User: The target is glutathione S-transferase from Actinomycetes.

Target sequence: MHLCTTEEWDEALAAGERRPPSLSEAGFVHLSAPGQVHLPANRLYAGRCDMLLLWCDPDALGAEILWEPGVPGDPEAMRFPHLYGPLPAAAVTEVTSYAPGDDGRFPPIAQSST

Starting minibinder: RNYSDDEIERVLEENVEKVSSHMILLFRVFRETGKAEPYMARQIKSRMKYRFPESIFKEFERRSERRGGDNVAGLFDVVVEILLELQ

The predicted pose of the binder on its target:
Amino acid sequence: MHLCTTEEWDEALAAGERRPPSLSEAGFVHLSAPGQVHLPANRLYAGRCDMLLLWCDPDALGAEILWEPGVPGDPEAMRFPHLYGPLPAAAVTEVTSYAPGDDGRFPPIAQSST
Amino acid sequence: RNYSDDEIERVLEENVEKVSSHMILLFRVFRETGKAEPYMARQIKSRMKYRFPESIFKEFERRSERRGGDNVAGLFDVVVEILLELQ
Repeated sequence: MHLCTTEEWDEALAAGERRPPSLSEAGFVHLSAPGQVHLPANRLYAGRCDMLLLWCDPDALGAEILWEPGVPGDPEAMRFPHLYGPLPAAAVTEVTSYAPGDDGRFPPIAQSST
Repeated sequence: RNYSDDEIERVLEENVEKVSSHMILLFRVFRETGKAEPYMARQIKSRMKYRFPESIFKEFERRSERRGGDNVAGLFDVVVEILLELQ
């Protein structure tokens, strides 16, 4: 999944794709698994109430997805999926609101795993 | 070869608007650990691709191939060489 604001998603729909600043700054788009998305949300977007979770079909993303350290030097256990290209709007299958809980922290997203 | 680690870091820091703090962090991790992880080469190349004009990226690719293609130290040497030419 991918984090962005409602305004950023509106722009992506109009353009057909999302090119977040990380694409030019680091060379990839940040993605997260549901169980880890609260980590970047709390680090980067503390206090925001206009965030969205963009649920993506990996087969529709159209670029390589590689699991790498979230930040250079992070340990093996802190790997995140990195998309090495822009994020197509058509790859987004579901959009949900994501906001801090009563304690001011973005909660973990429960993934039904079988 | 052929820039020292201090020279590379200084040139990257002087050009942070062009290379971003991400590139500087990649170099610092590479310098500190002494290990060339595969993600480092990928991120250097992709960063050059998405930030710089195509002509500069093509020149980066051409020089990098002559230095072993995926050699992290060589990639940083080529980045510094190009940054100095742009000044």

Model: All structures and binding effects discussed here are computed, not measured.

User: What does S21K+R47Q do to the binder?

Model: It is predicted to boost binding greatly and becomes the baseline. In helix 3, Q47 still rests against target E25 and A26 but gives up arginine's hydrogen bonds to the S24 and E25 backbone. K21, in helix 2, has no steady contact, so the contacts don't explain the gain.

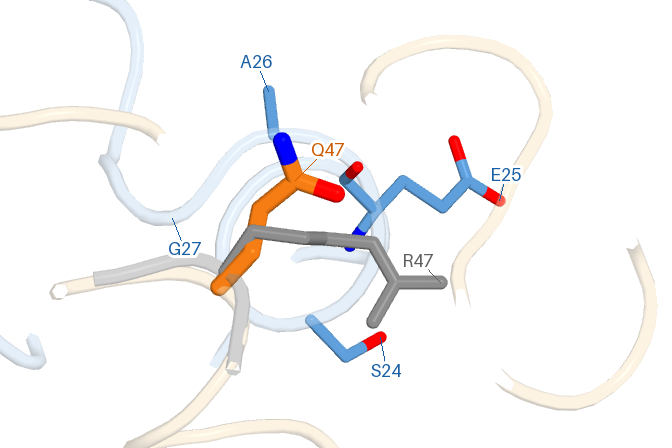
R47Q beside target S24, E25, A26 and G27, with the old side chain gray, the new one orange and target residues blue. These views use one predicted model apiece and draw its polar contacts as dashes; some don't hold up in repeat predictions, and the text doesn't count them.

User: What about Y39F+R51L?

Model: It comes out behind in the prediction. In helix 3, F39 still touches target E68, P69 and P72 but lacks the hydroxyl that bonded to the G73 backbone. L51 settles against target S24, which arginine only grazed. The lost bond is a plausible cause, though neither change is isolated.

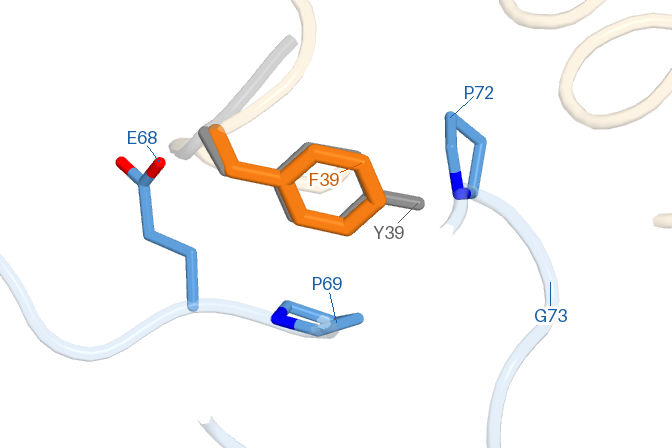
Y39F with target E68, P69, P72 and G73.

User: And H22I+L25F+V29H, in helix 2?

Model: This step is predicted to diminish binding sharply. All three original residues touch target P72, with H22 also reaching A26 and V29 reaching G73. The variant cannot be placed reliably, so its contacts are unknown.

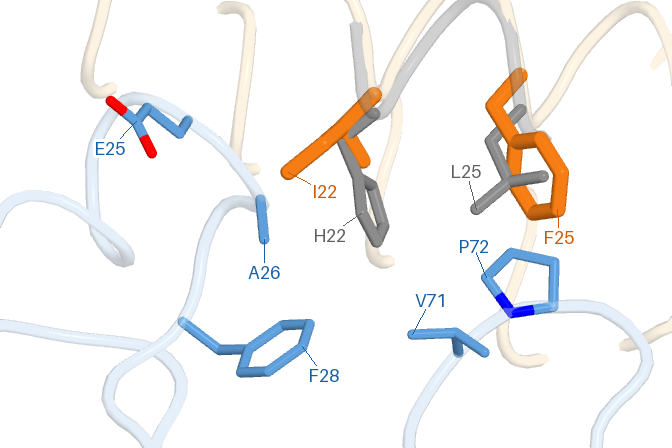
H22I+L25F near target A26, F28 and P72.

User: How does R42K fare?

Model: It comes out about level in the prediction, and the baseline keeps R42. Both helix 3 side chains lie against target L66 and Y84, while the salt bridge moves from target E68 to E64. Either long, positive residue seems to suit this patch.

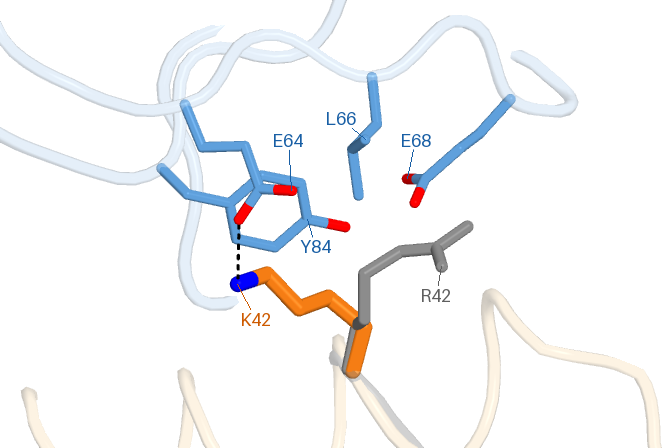
R42K with target E64, L66, E68 and Y84.

User: What happens with R42L+R51T?

Model: It falls far behind in the prediction, with no dependable bound arrangement. Leucine cannot replace the salt bridge from R42 to target E68. That may matter more than losing R51, which only brushes target S24 and E25, but the changes come together.

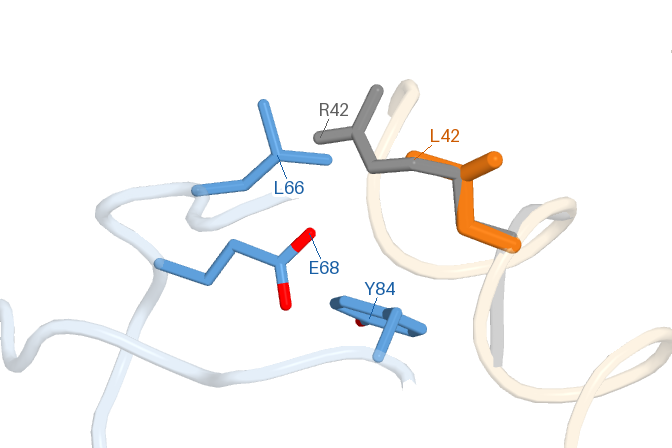
R42L laid onto the earlier design's pose, beside target L66, E68 and Y84.

User: And Q47H?

Model: It is predicted to boost binding and joins the baseline. Where glutamine leaned on target E25 and A26, histidine hydrogen-bonds to the S24 and E25 backbone, and binder Y50 gains contact with target G85. Those bonds may help, although the starting arginine made them too, so they are unlikely to be the whole explanation.

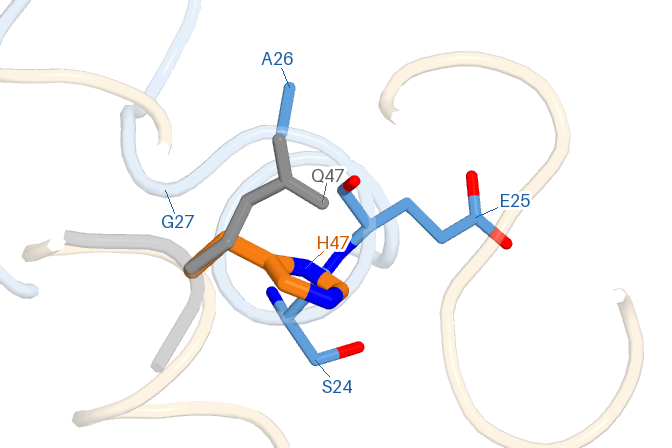
Q47H with target S24, E25, A26 and G27.

User: What does S46A+N71D+V72S do?

Model: The prediction puts it behind the baseline. In helix 3, A46 stays against target G27 and Y84 but has no hydroxyl to bond to the G27 backbone. Binder H47 also loses its bond to target S24. These losses may explain the drop, though loop position 71 and helix 5 position 72, neither in steady contact, could act indirectly.

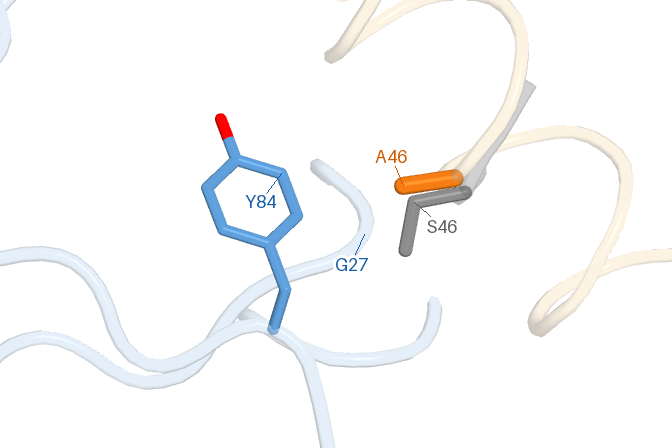
S46A beside target G27 and Y84.

User: How about H22N+H47N?

Model: It is predicted to diminish binding greatly. The H22 ring touched target A26, F28 and P72, whereas the smaller N22 reaches only A26. N47 keeps the bond to the target's E25 backbone but loses S24, which binder R51 picks up. Reduced packing probably contributes, as binder Y50 also leaves target G85 and P86.

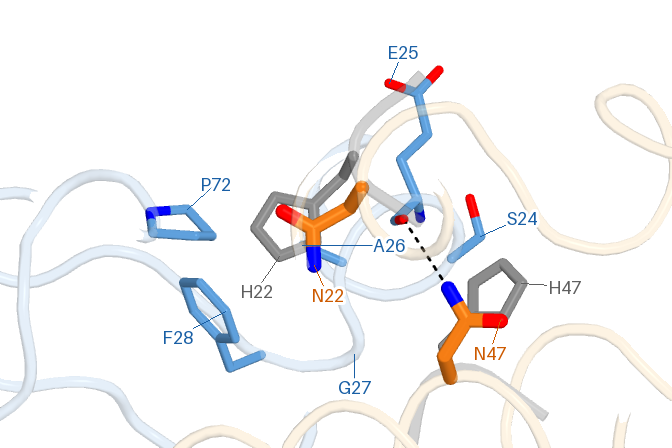
H22N+H47N with target S24, E25, A26, F28 and P72.

User: And V29T+H47N?

Model: This step comes out behind in the prediction. T29 keeps valine's contact with target P72 but loses G73, and N47 again bonds only to target E25. Since H47N is shared with the previous step, the larger drop there suggests that H22N costs more than V29T.

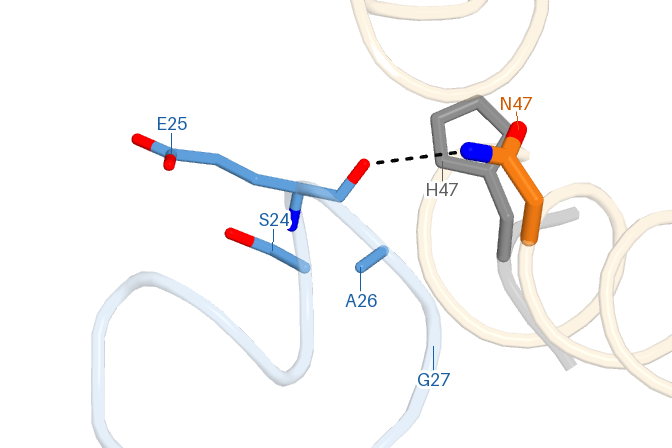
H47N near target S24, E25, A26 and G27.

User: What about H22I alone?

Model: By itself it is predicted to diminish binding severely, and no reliable complex emerges. Branched isoleucine may fit poorly where a flat ring lay against target A26, F28 and P72. This change could be enough to account for the earlier helix 2 result.

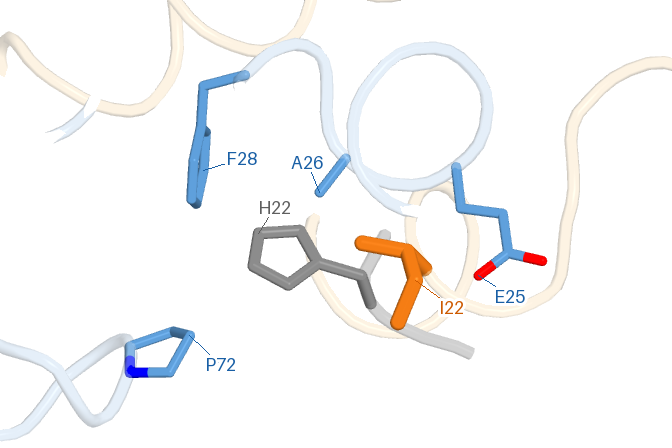
H22I beside target E25, A26, F28 and P72.

User: How does H22Y+A36P+H47I do?

Model: It comes out far ahead in the prediction, and all three changes enter the baseline. Y22 keeps the ring contacts with target A26, F28 and P72 and adds E25, to which the backbones of binder K21 and Y22 now hydrogen-bond. I47 trades histidine's bonds for nonpolar contact with target A26, while binder R51 bonds to the target's S24 backbone. Binder L25 and L26 leave target P72, and P36, in a loop, has no steady contact. The closer hold on E25 may drive the gain, but no single change can be credited.

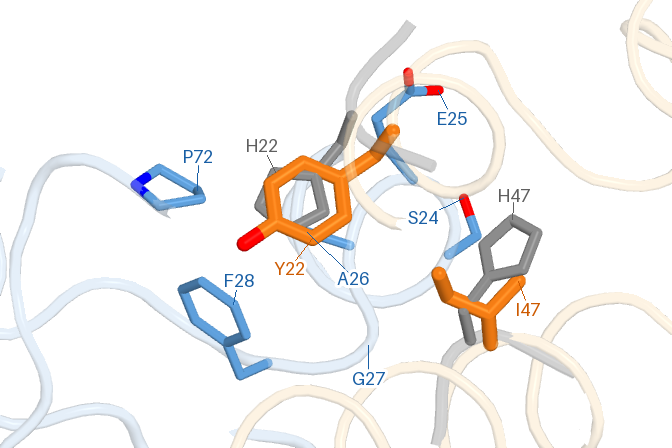
H22Y+H47I with target S24, E25, A26, F28 and P72.

User: What does K21Y+R51T do?

Model: It lands far behind in the prediction. T51 preserves the bond to the target's S24 backbone, but Y21 has no steady contact, and both binder backbone bonds to target E25 disappear. Binder L25 and L26 return to target P72, suggesting that helix 2 shifts unfavorably.

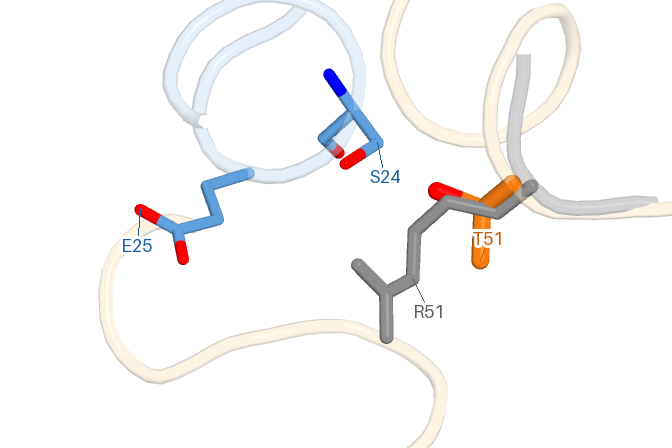
R51T beside target S24 and E25.

User: And Y22G?

Model: That change is predicted to diminish binding. Glycine retains the backbone bond to target E25 but loses all the ring's packing against E25, A26, F28 and P72, which suggests that the side chain itself contributes.

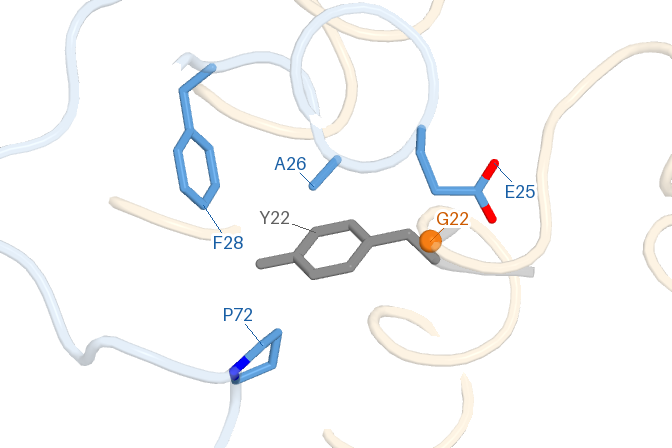
Y22G with target E25, A26, F28 and P72.

User: What about Y22N+Q43R+Y50N?

Model: The prediction places it far behind. N22 loses target F28 and P72, and binder Y39 loses its packing against E68 and P72. In helix 3, R43 turns glutamine's hydrogen bond to target E68 into a salt bridge and adds a bond to H82. N50 still touches target L23 and gains a bond to R19. The new polar contacts apparently cannot make up for removing two aromatic rings.

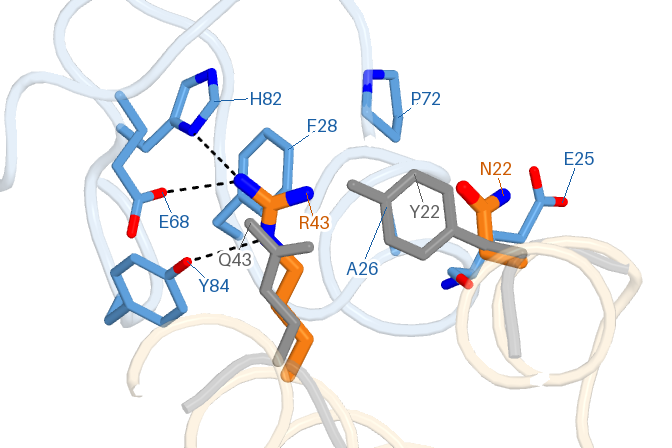
Q43R+Y22N near target E25, F28, E68, P72, H82 and Y84.

User: How does Y50K fare?

Model: It is predicted to diminish binding greatly, leaving no trustworthy placement on the target. Y50 rested against target L23, and a flexible, charged lysine is probably a poor partner for that nonpolar side chain.

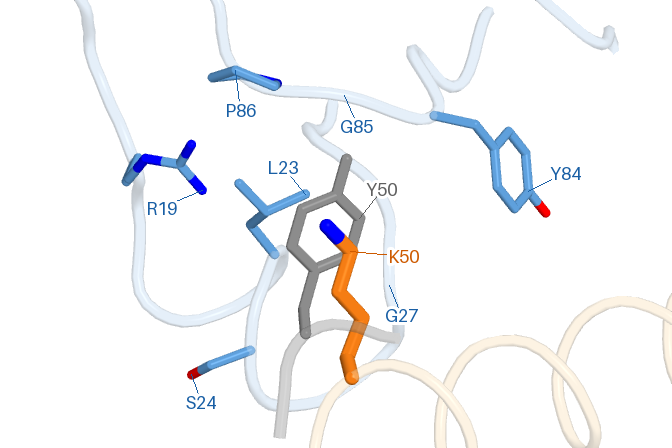
Y50K with target R19, L23, S24 and Y84.

User: And V29K+R42W?

Model: This pair comes out far behind in the prediction, and its contacts cannot be assigned. V29K puts a charge where valine touched target P72, while R42W replaces the salt bridge to target E68 with a bulky neutral ring. Either could be responsible.

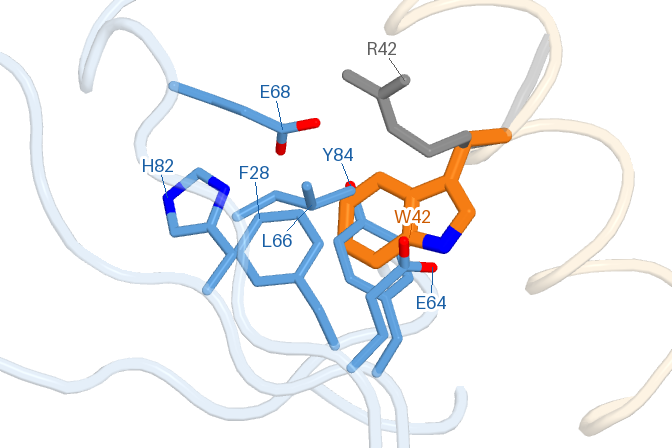
R42W laid onto the earlier design's pose, near target E64, L66, E68 and Y84.

User: What does R51A do?

Model: It is predicted to diminish binding. Alanine still touches target S24 but loses arginine's bond to its backbone, and binder K21 and Y22 lose their bonds to target E25. In this baseline, R51 may help hold that wider arrangement in place.

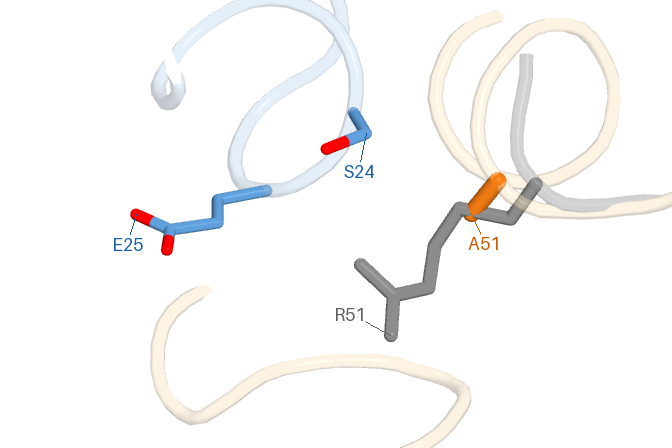
R51A beside target S24 and E25.

User: Which design is best overall?

Model: The baseline carrying S21K+H22Y+A36P+R47I relative to the start. It comes out far ahead of the starting design in the prediction, with a confidently modelled interface.

Final sequence: RNYSDDEIERVLEENVEKVSKYMILLFRVFRETGKPEPYMARQIKSIMKYRFPESIFKEFERRSERRGGDNVAGLFDVVVEILLELQ

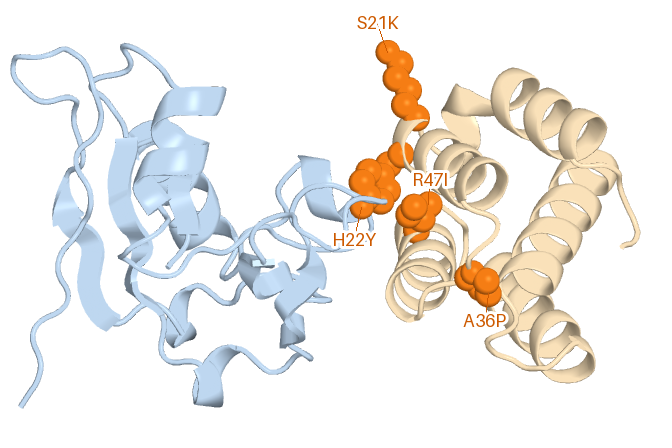
The whole final complex, with the target pale blue, the binder pale orange and side chains that differ from the start as orange spheres.

User: What does this target want from a binder?

Model: The predictions favor an aromatic ring at binder position 22, against target A26, F28 and P72, with the binder backbone at 21 and 22 bonded to target E25. They also favor tyrosine at 50 against target L23, a long positive side chain at 42 near target E68 or E64, and arginine at 51 reaching the target's S24 backbone.

With less certainty, because the changes came in groups, they favor hydroxyls at binder 39 and 46 for the target's G73 and G27 backbone, glutamine at 43 for target E68 and Y84, and valine at 29 for target P72. Binder position 47 need not hydrogen-bond, since isoleucine against target A26 serves in the best design.

The predictions argue against isoleucine or glycine at binder 22, lysine at 50 and alanine at 51, and probably against asparagine at 22 or 47 and an uncharged residue at 42.